Nanobody design against a predicted transcriptional regulator from Thermoleophilaceae

The target is a predicted transcriptional regulator from Thermoleophilaceae, or possibly one domain of it: MAAPKKELDFSGELQNAVMAAVWELGEAKVDDVRNLLPRRRRPAYNTVQTVMNRLVERGLLKRTRQGNAYVYSAKLAEAEYLARTIQTRLAGASPSARRAVLVNLVGELESDDLDELARYANRIRRARGKAGS

The starting nanobody, numbered sequentially rather than by an antibody scheme, is: QVQLVESGGGLVQAGGSLRLSCAASGFTLDDVILWWYRQAPGKEREWVAAIRLDGDDTWYADSVKGRFTISRDNAKNTVYLQMNSLKPEDTAVYYCNVKLRKTFLTAEKYWGQGTQVTVSA

In silico complex, binder last:
């Protein structure tokens, strides 16, 4: 079946949507994932299957056979996936741009999250100070 | 304002049936999926069924497949969970949930208050 012209075709966007679907479902077949995608931008079965198999090859998903179909689950937790994605997007940025983005992101945190991050940052600084001495 | 209100819970004998309702309003239905979750005492919350509000797609967890049926009535802004062949293991508080996009980076989950289902042996 021919896919609509405006289907989800961005590798990063489709990859993110697939990972989100698998995290929500826990274990999922290709059609379970595909049918969670937006109806107007839903890719063909083979397109979703190809992305899911590439994610297995990259170590982000794992698959097992159940009957005549594969069932997929996530090998990577959502937090670690997001951290890797952010790191990749920042990799080509100048040091000053990366710092500015990080400062802005910290500024968006709620008070409880900000307090927790501050405690963690202080722990890291103390550990580095002792190691450098 | 988003409103999710569950009803239809109760006490039922094993093998019996219940139908849960989720009255769901205050948001547009485009690309929204409504989820039924349950949480038994001392256990983590788990999804059991889901339905797309702008289409016919449905999902079932393996533990309920063939026994539970999710459906919707858009005229009444209500989603139903028909639970047949109930087992003591189905005992839990049942919640409906939607996830709505808040920003391009975040979405916010909205939960109802829940309805208790108790299945006696």

All structures and effects on binding described here are computed predictions, not measurements.

With p.Ile33Phe + p.Trp59Arg, the binder's predicted association with the target deteriorates sharply. In the starting binder, Ile33 in CDR1 rests against target Leu36. Trp59 in CDR2 covers target Leu25, Asp32, Asn35 and Leu36 and hydrogen-bonds to the Asp32 backbone. The mutant cannot be placed reliably on the target. Phenylalanine may crowd Leu36, or arginine may be a poor substitute for a broad aromatic ring.

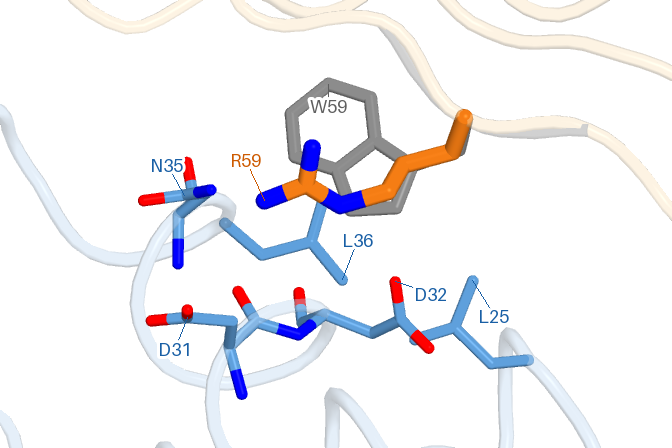
Close-up of p.Trp59Arg laid onto the starting pose, with the old side chain gray, the new one orange, and target Leu25, Asp31, Asp32, Asn35 and Leu36 blue. Throughout, dashed lines are the polar contacts of just the one model drawn; the description keeps to bonds found in a majority of the models.

What p.Ile33Val + p.Lys102Arg does to predicted binding is strengthen it. Binder Val33 is a carbon smaller than isoleucine but still sits against target Leu36, while position 102 in CDR3 has no stable contact as either lysine or arginine. The contacts do not explain the gain, and neither mutation can be credited alone. Both are carried forward, making this mutant the parent sequence.

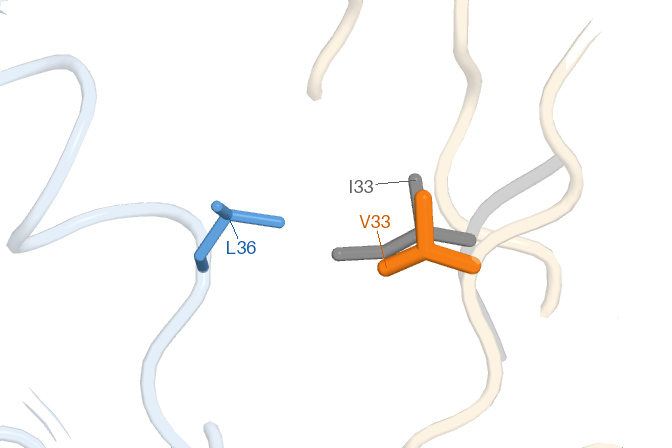
The p.Ile33Val mutation beside target Leu36.

As for p.Asp57Phe, the binder ends up binding better in the prediction. Asp57 in CDR2 touches target Asn35 and forms a salt bridge with target Arg42, whereas phenylalanine lies across both Asp32 and Asn35. The wider packing, perhaps helped by removing a negative charge near target Asp32, seems to outweigh losing the salt bridge and a hydrogen bond from binder Arg52 to the target's Leu36 backbone. Phe57 joins the parent sequence.

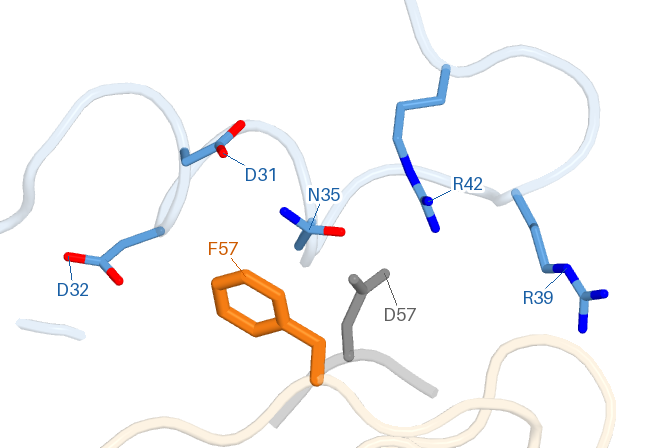
The p.Asp57Phe mutation with target Asp31, Asp32, Asn35, Arg39 and Arg42.

The binder with p.Arg52Lys is predicted to underperform the parent sequence by a wide margin. Arg52 in CDR2 hydrogen-bonds to the backbone of target Asn35 and Leu37, despite the nearby positive charge of target Arg42. Lysine keeps that unfavorable neighbor and the Asn35 bond but loses Leu37, and framework Trp47 loses its bond to the target's Glu24 backbone. Positive charge alone seems insufficient, probably because arginine's branched tip can span backbone carbonyls that a single amine cannot.

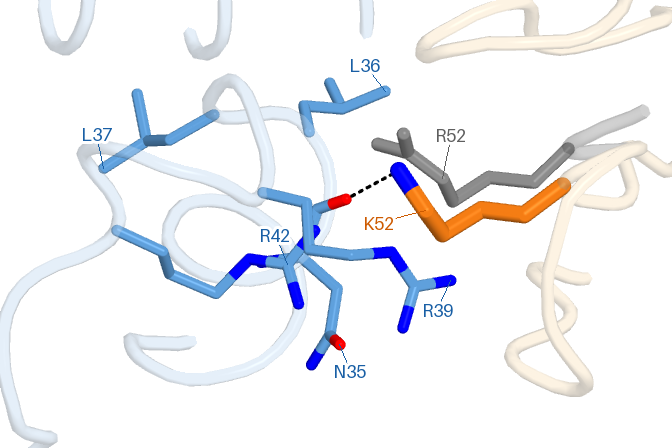
The p.Arg52Lys mutation with target Asn35, Leu36, Leu37, Arg39 and Arg42.

Following p.Asp54Thr, the target is expected to be bound far less well than by the parent sequence. In the parent, Asp54 in CDR2 forms a salt bridge with target Arg39. Neutral threonine cannot supply that pairing, and no dependable binding arrangement emerges, which suggests that the aspartate helps anchor the loop.

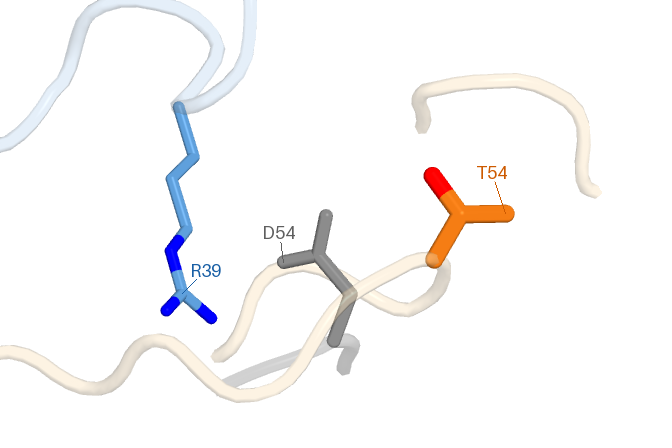
The p.Asp54Thr mutation beside target Arg39.

In the model, p.Arg52Gly appears to impair binding severely. Glycine removes the binder side chain that bonds to the backbone of target Asn35 and Leu37, and the mutant's position becomes uncertain. Any relief of repulsion from target Arg42 is apparently too small to compensate, and glycine may also loosen CDR2.

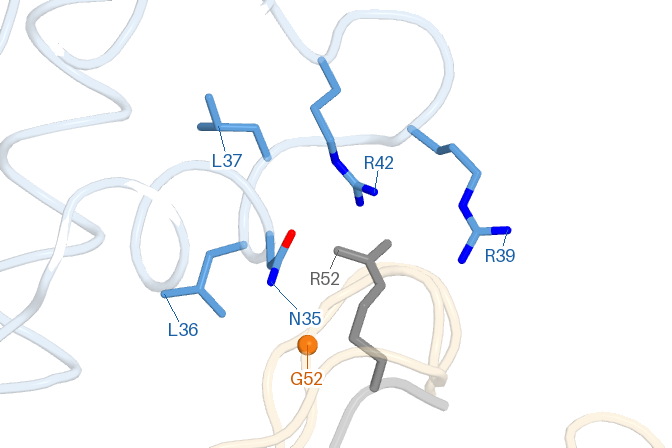
The p.Arg52Gly mutation with target Asn35, Leu36, Leu37, Arg39 and Arg42.

With p.Arg52Gly + p.Phe57Tyr, the computed association deteriorates greatly. The binder again lacks the arginine that holds the target backbone, and a hydroxyl is added to the ring that meets target Asp32 and Asn35. No reliable complex results. Since p.Arg52Gly is already very damaging alone, this mutant says little about tyrosine.

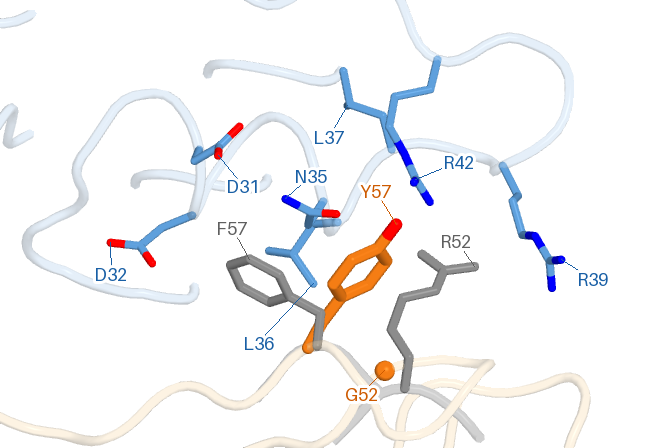
The p.Arg52Gly + p.Phe57Tyr mutant laid onto the parent pose, with target residues including Asp32, Asn35, Leu37 and Arg42.

What p.Arg52His does to modelled binding is weaken it drastically. Histidine can donate hydrogen bonds, but it is much shorter than arginine and probably cannot reach across the backbone of target Asn35 and Leu37. This remains an inference, as the mutant has no well-defined placement.

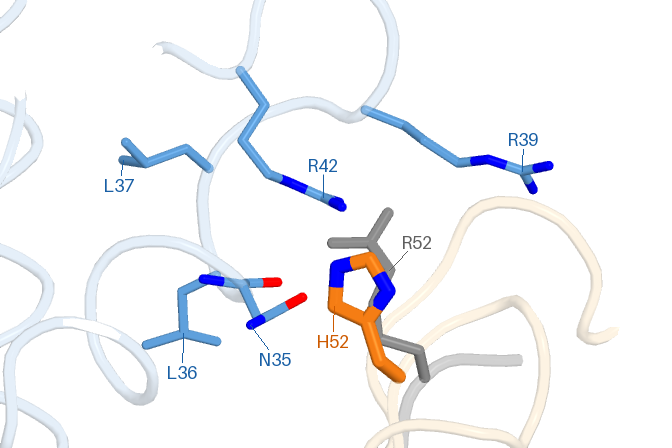
The p.Arg52His mutant laid onto the parent pose, with target Asn35, Leu36, Leu37, Arg39 and Arg42.

As for p.Trp35Ile + p.Phe57Tyr, the binder ends up with far worse predicted binding. Binder Trp35 in CDR1 spans target Glu24, Leu25 and Leu36, but isoleucine reaches only Glu24. Binder Tyr57 touches and hydrogen-bonds to target Asn35 while giving up Asp32. Binder Trp47 also loses its bond to the target's Leu25 backbone, and binder Asp54 its salt bridge to target Arg39. Uncovering the leucines is a plausible cause, though neither mutation is tested alone.

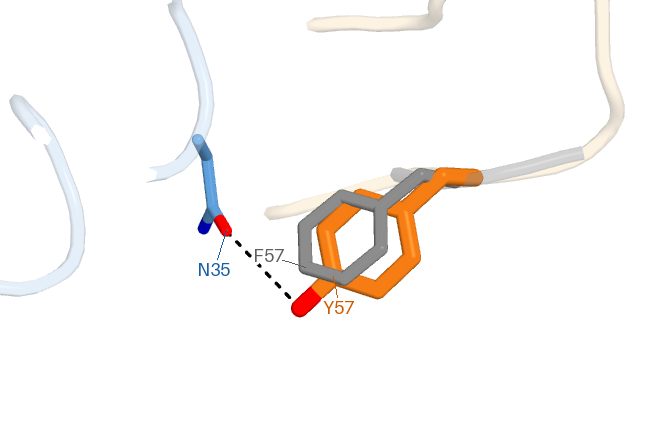
The p.Phe57Tyr mutation beside target Asn35, with the parent laid onto the mutant's pose.

The binder with p.Asp31Ser + p.Lys99Asn is computed to fall far short of the parent sequence. In the parent, Asp31 in CDR1 lies against target Pro38 and hydrogen-bonds to the Arg39 backbone, while Lys99 in CDR3 touches target Glu24 and forms a salt bridge with it. The mutant finds no convincing fit. Both replacements are shorter and uncharged, so the loss could arise at either position or both.

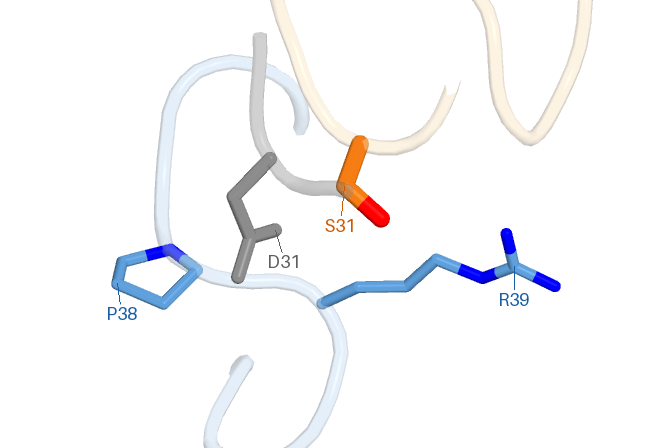
The p.Asp31Ser mutation laid onto the parent pose, with target Pro38 and Arg39.

Following p.Phe57Pro, the target is predicted to be bound less well than by the parent sequence. Proline retains contact with target Asn35 but not Asp32, and the salt bridge from binder Asp54 to target Arg39 disappears. Its small ring covers less surface, and its constrained backbone may also reshape CDR2.

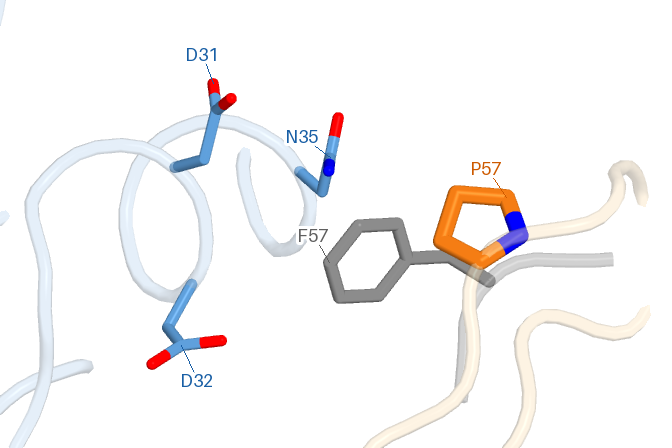
The p.Phe57Pro mutation with target Asp31, Asp32 and Asn35.

The p.Phe57Asn mutation appears to impair modelled binding. Asparagine likewise touches target Asn35 and misses Asp32. Binder Arg52 regains its bond to the target's Leu36 backbone, but target Arg39 loses both its backbone hydrogen bond with binder Asp31 and its salt bridge with binder Asp54. Taken with aspartate and proline, this suggests that smaller side chains at position 57 lack useful packing that phenylalanine supplies.

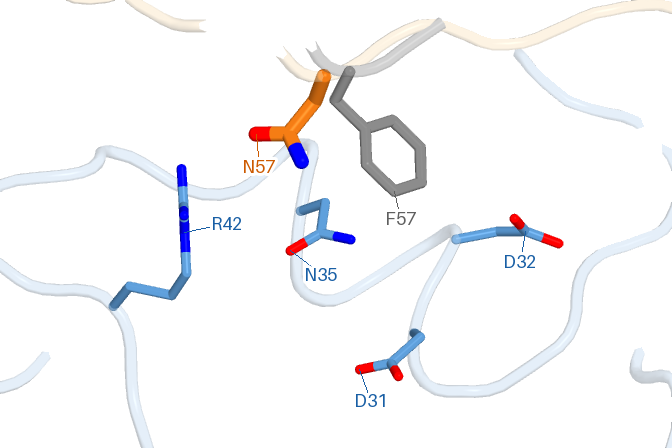
The p.Phe57Asn mutation with target Asp31, Asp32, Asn35 and Arg42.

With p.Asp31Gln + p.Val33Tyr, the predicted association deteriorates steeply. Glutamine lengthens and neutralizes the binder side chain that meets target Pro38 and Arg39, while tyrosine puts a bulky ring where valine fits against target Leu36. The binding geometry is left unresolved. Crowding at position 33 would also fit the earlier Phe33 mutant, but each aromatic substitution comes with a second mutation.

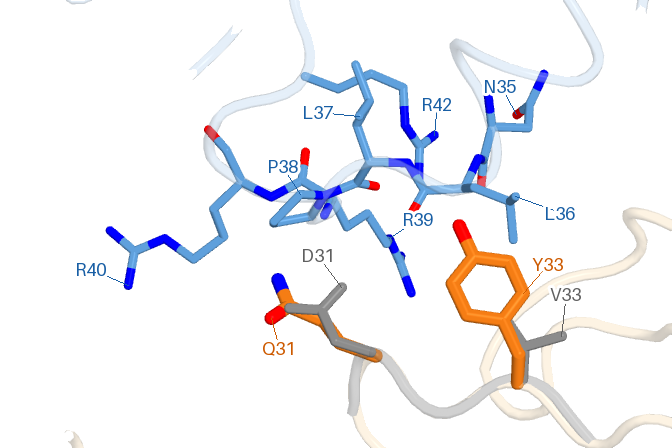
The p.Asp31Gln + p.Val33Tyr mutant laid onto the parent pose, with target Asn35 through Arg40 and Arg42.

What p.Arg52Trp is expected to do to binding is weaken it greatly. The mutant has no trustworthy placement, so added bulk does not appear to replace the arginine's bonds to target Asn35 and Leu37. A rigid indole with a single donor is presumably the wrong shape for that stretch of backbone.

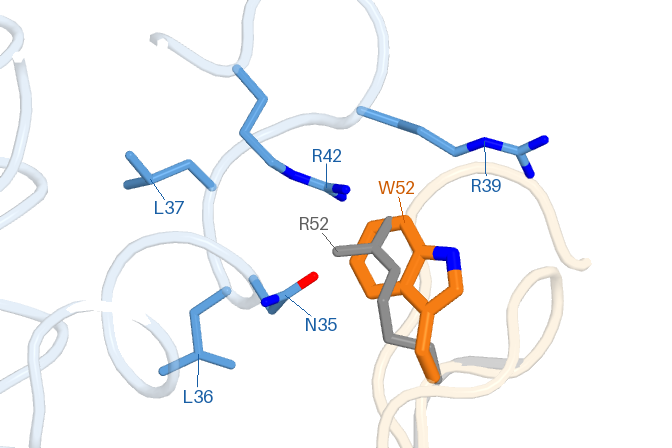
The p.Arg52Trp mutant laid onto the parent pose, with target Asn35, Leu36, Leu37, Arg39 and Arg42.

As for p.Phe57Leu + p.Leu105Glu, the binder ends up binding worse in the model. Binder Leu57 keeps target Asn35 but loses Asp32. In the parent, Leu105 in CDR3 meets the target's own Leu105, whereas glutamate lies against target Glu13, Asn16 and Ala17, bringing negative charges together. The binder shifts, and its Trp59 leaves target Leu25.

There are new contacts too: binder Arg101 bonds to the target's Leu36 backbone and touches Pro38, and binder Phe104 meets target Glu13. These apparently fail to offset the lost packing and the repulsion, though the cost cannot be divided between the mutations.

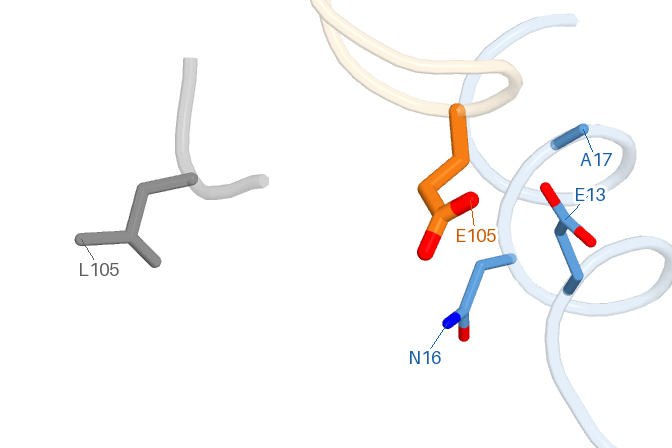
The p.Leu105Glu mutation with target Glu13, Asn16 and Ala17, the parent laid onto the mutant's pose.

The binder with p.Phe104Pro roughly matches the parent sequence in predicted binding. Neither residue at this CDR3 position makes a lasting contact with the target, which may be why such a different side chain is tolerated. The mutation is not carried forward.

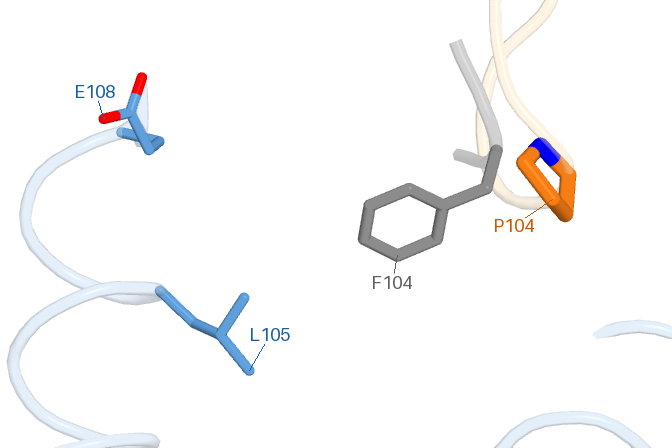
The p.Phe104Pro mutation with target Leu105 and Glu108.

Following p.Asp54Glu + p.Leu105Glu, the target is expected to be bound more weakly than by the parent sequence. Binder Glu54 keeps the negative charge but only grazes target Arg39, without the salt bridge. Binder Glu105 trades the contact with target Leu105 for a marginal one with Glu13. The binder moves, and its Phe57 gains contact with target Asp31. Side-chain length may matter at 54 and hydrophobicity at 105, but neither effect is isolated.

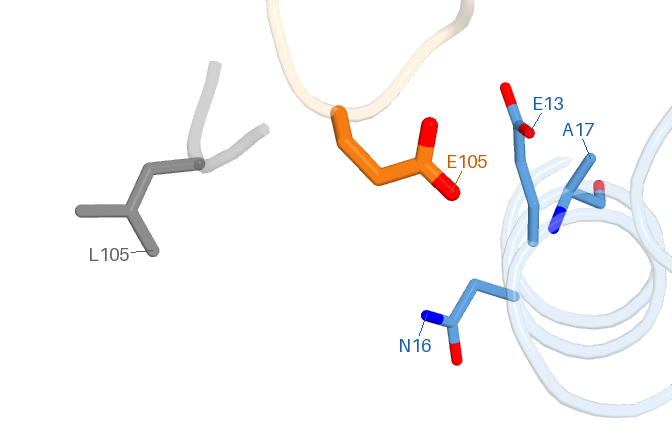
The p.Leu105Glu mutation near target Glu13, Asn16 and Ala17, with the parent superimposed on this mutant's pose.

The best design overall carries p.Ile33Val + p.Asp57Phe + p.Lys102Arg. It is predicted to bind far better than the starting nanobody, with moderate confidence in the modelled interface. Its sequence is: QVQLVESGGGLVQAGGSLRLSCAASGFTLDDVVLWWYRQAPGKEREWVAAIRLDGDFTWYADSVKGRFTISRDNAKNTVYLQMNSLKPEDTAVYYCNVKLRRTFLTAEKYWGQGTQVTVSA

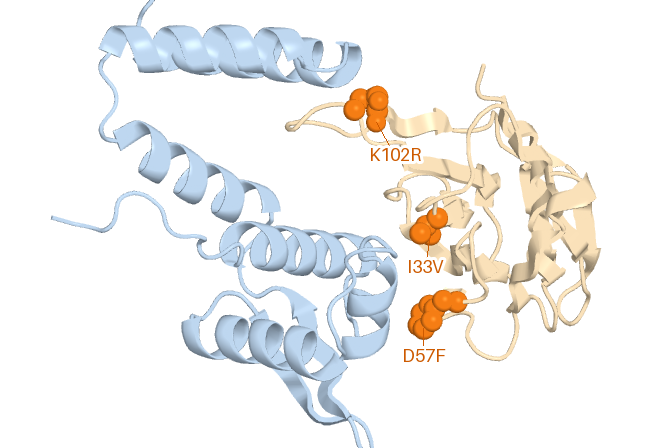
The whole final complex, with the target pale blue, the binder pale orange and the side chains that differ from the start as orange spheres.

The predictions favor a binder that covers target Leu25 and Leu36 with nonpolar surface. Binder Trp35 and Trp59 span both, Trp47 rests on Leu25 while bonding to the target's Glu24 and Leu25 backbone, and a compact valine at 33 meets Leu36. At binder position 57 they favor phenylalanine, which reaches both target Asp32 and Asn35 and is the only improvement traced to a single mutation.

Around this patch, the predictions favor arginine at binder position 52 for the backbone of target Asn35 and Leu37, and aspartate at 54 for target Arg39. On the weaker evidence of paired mutations, they also favor keeping binder Asp31 by target Pro38 and Arg39, binder Lys99 by target Glu24, and binder Leu105 against target Leu105. They argue most clearly against replacing binder Arg52, even with lysine, putting threonine at 54, or using aspartate, asparagine or proline at 57. More tentatively, they discourage aromatic bulk at 33, giving up Trp35 or Trp59, and a negative charge at 105.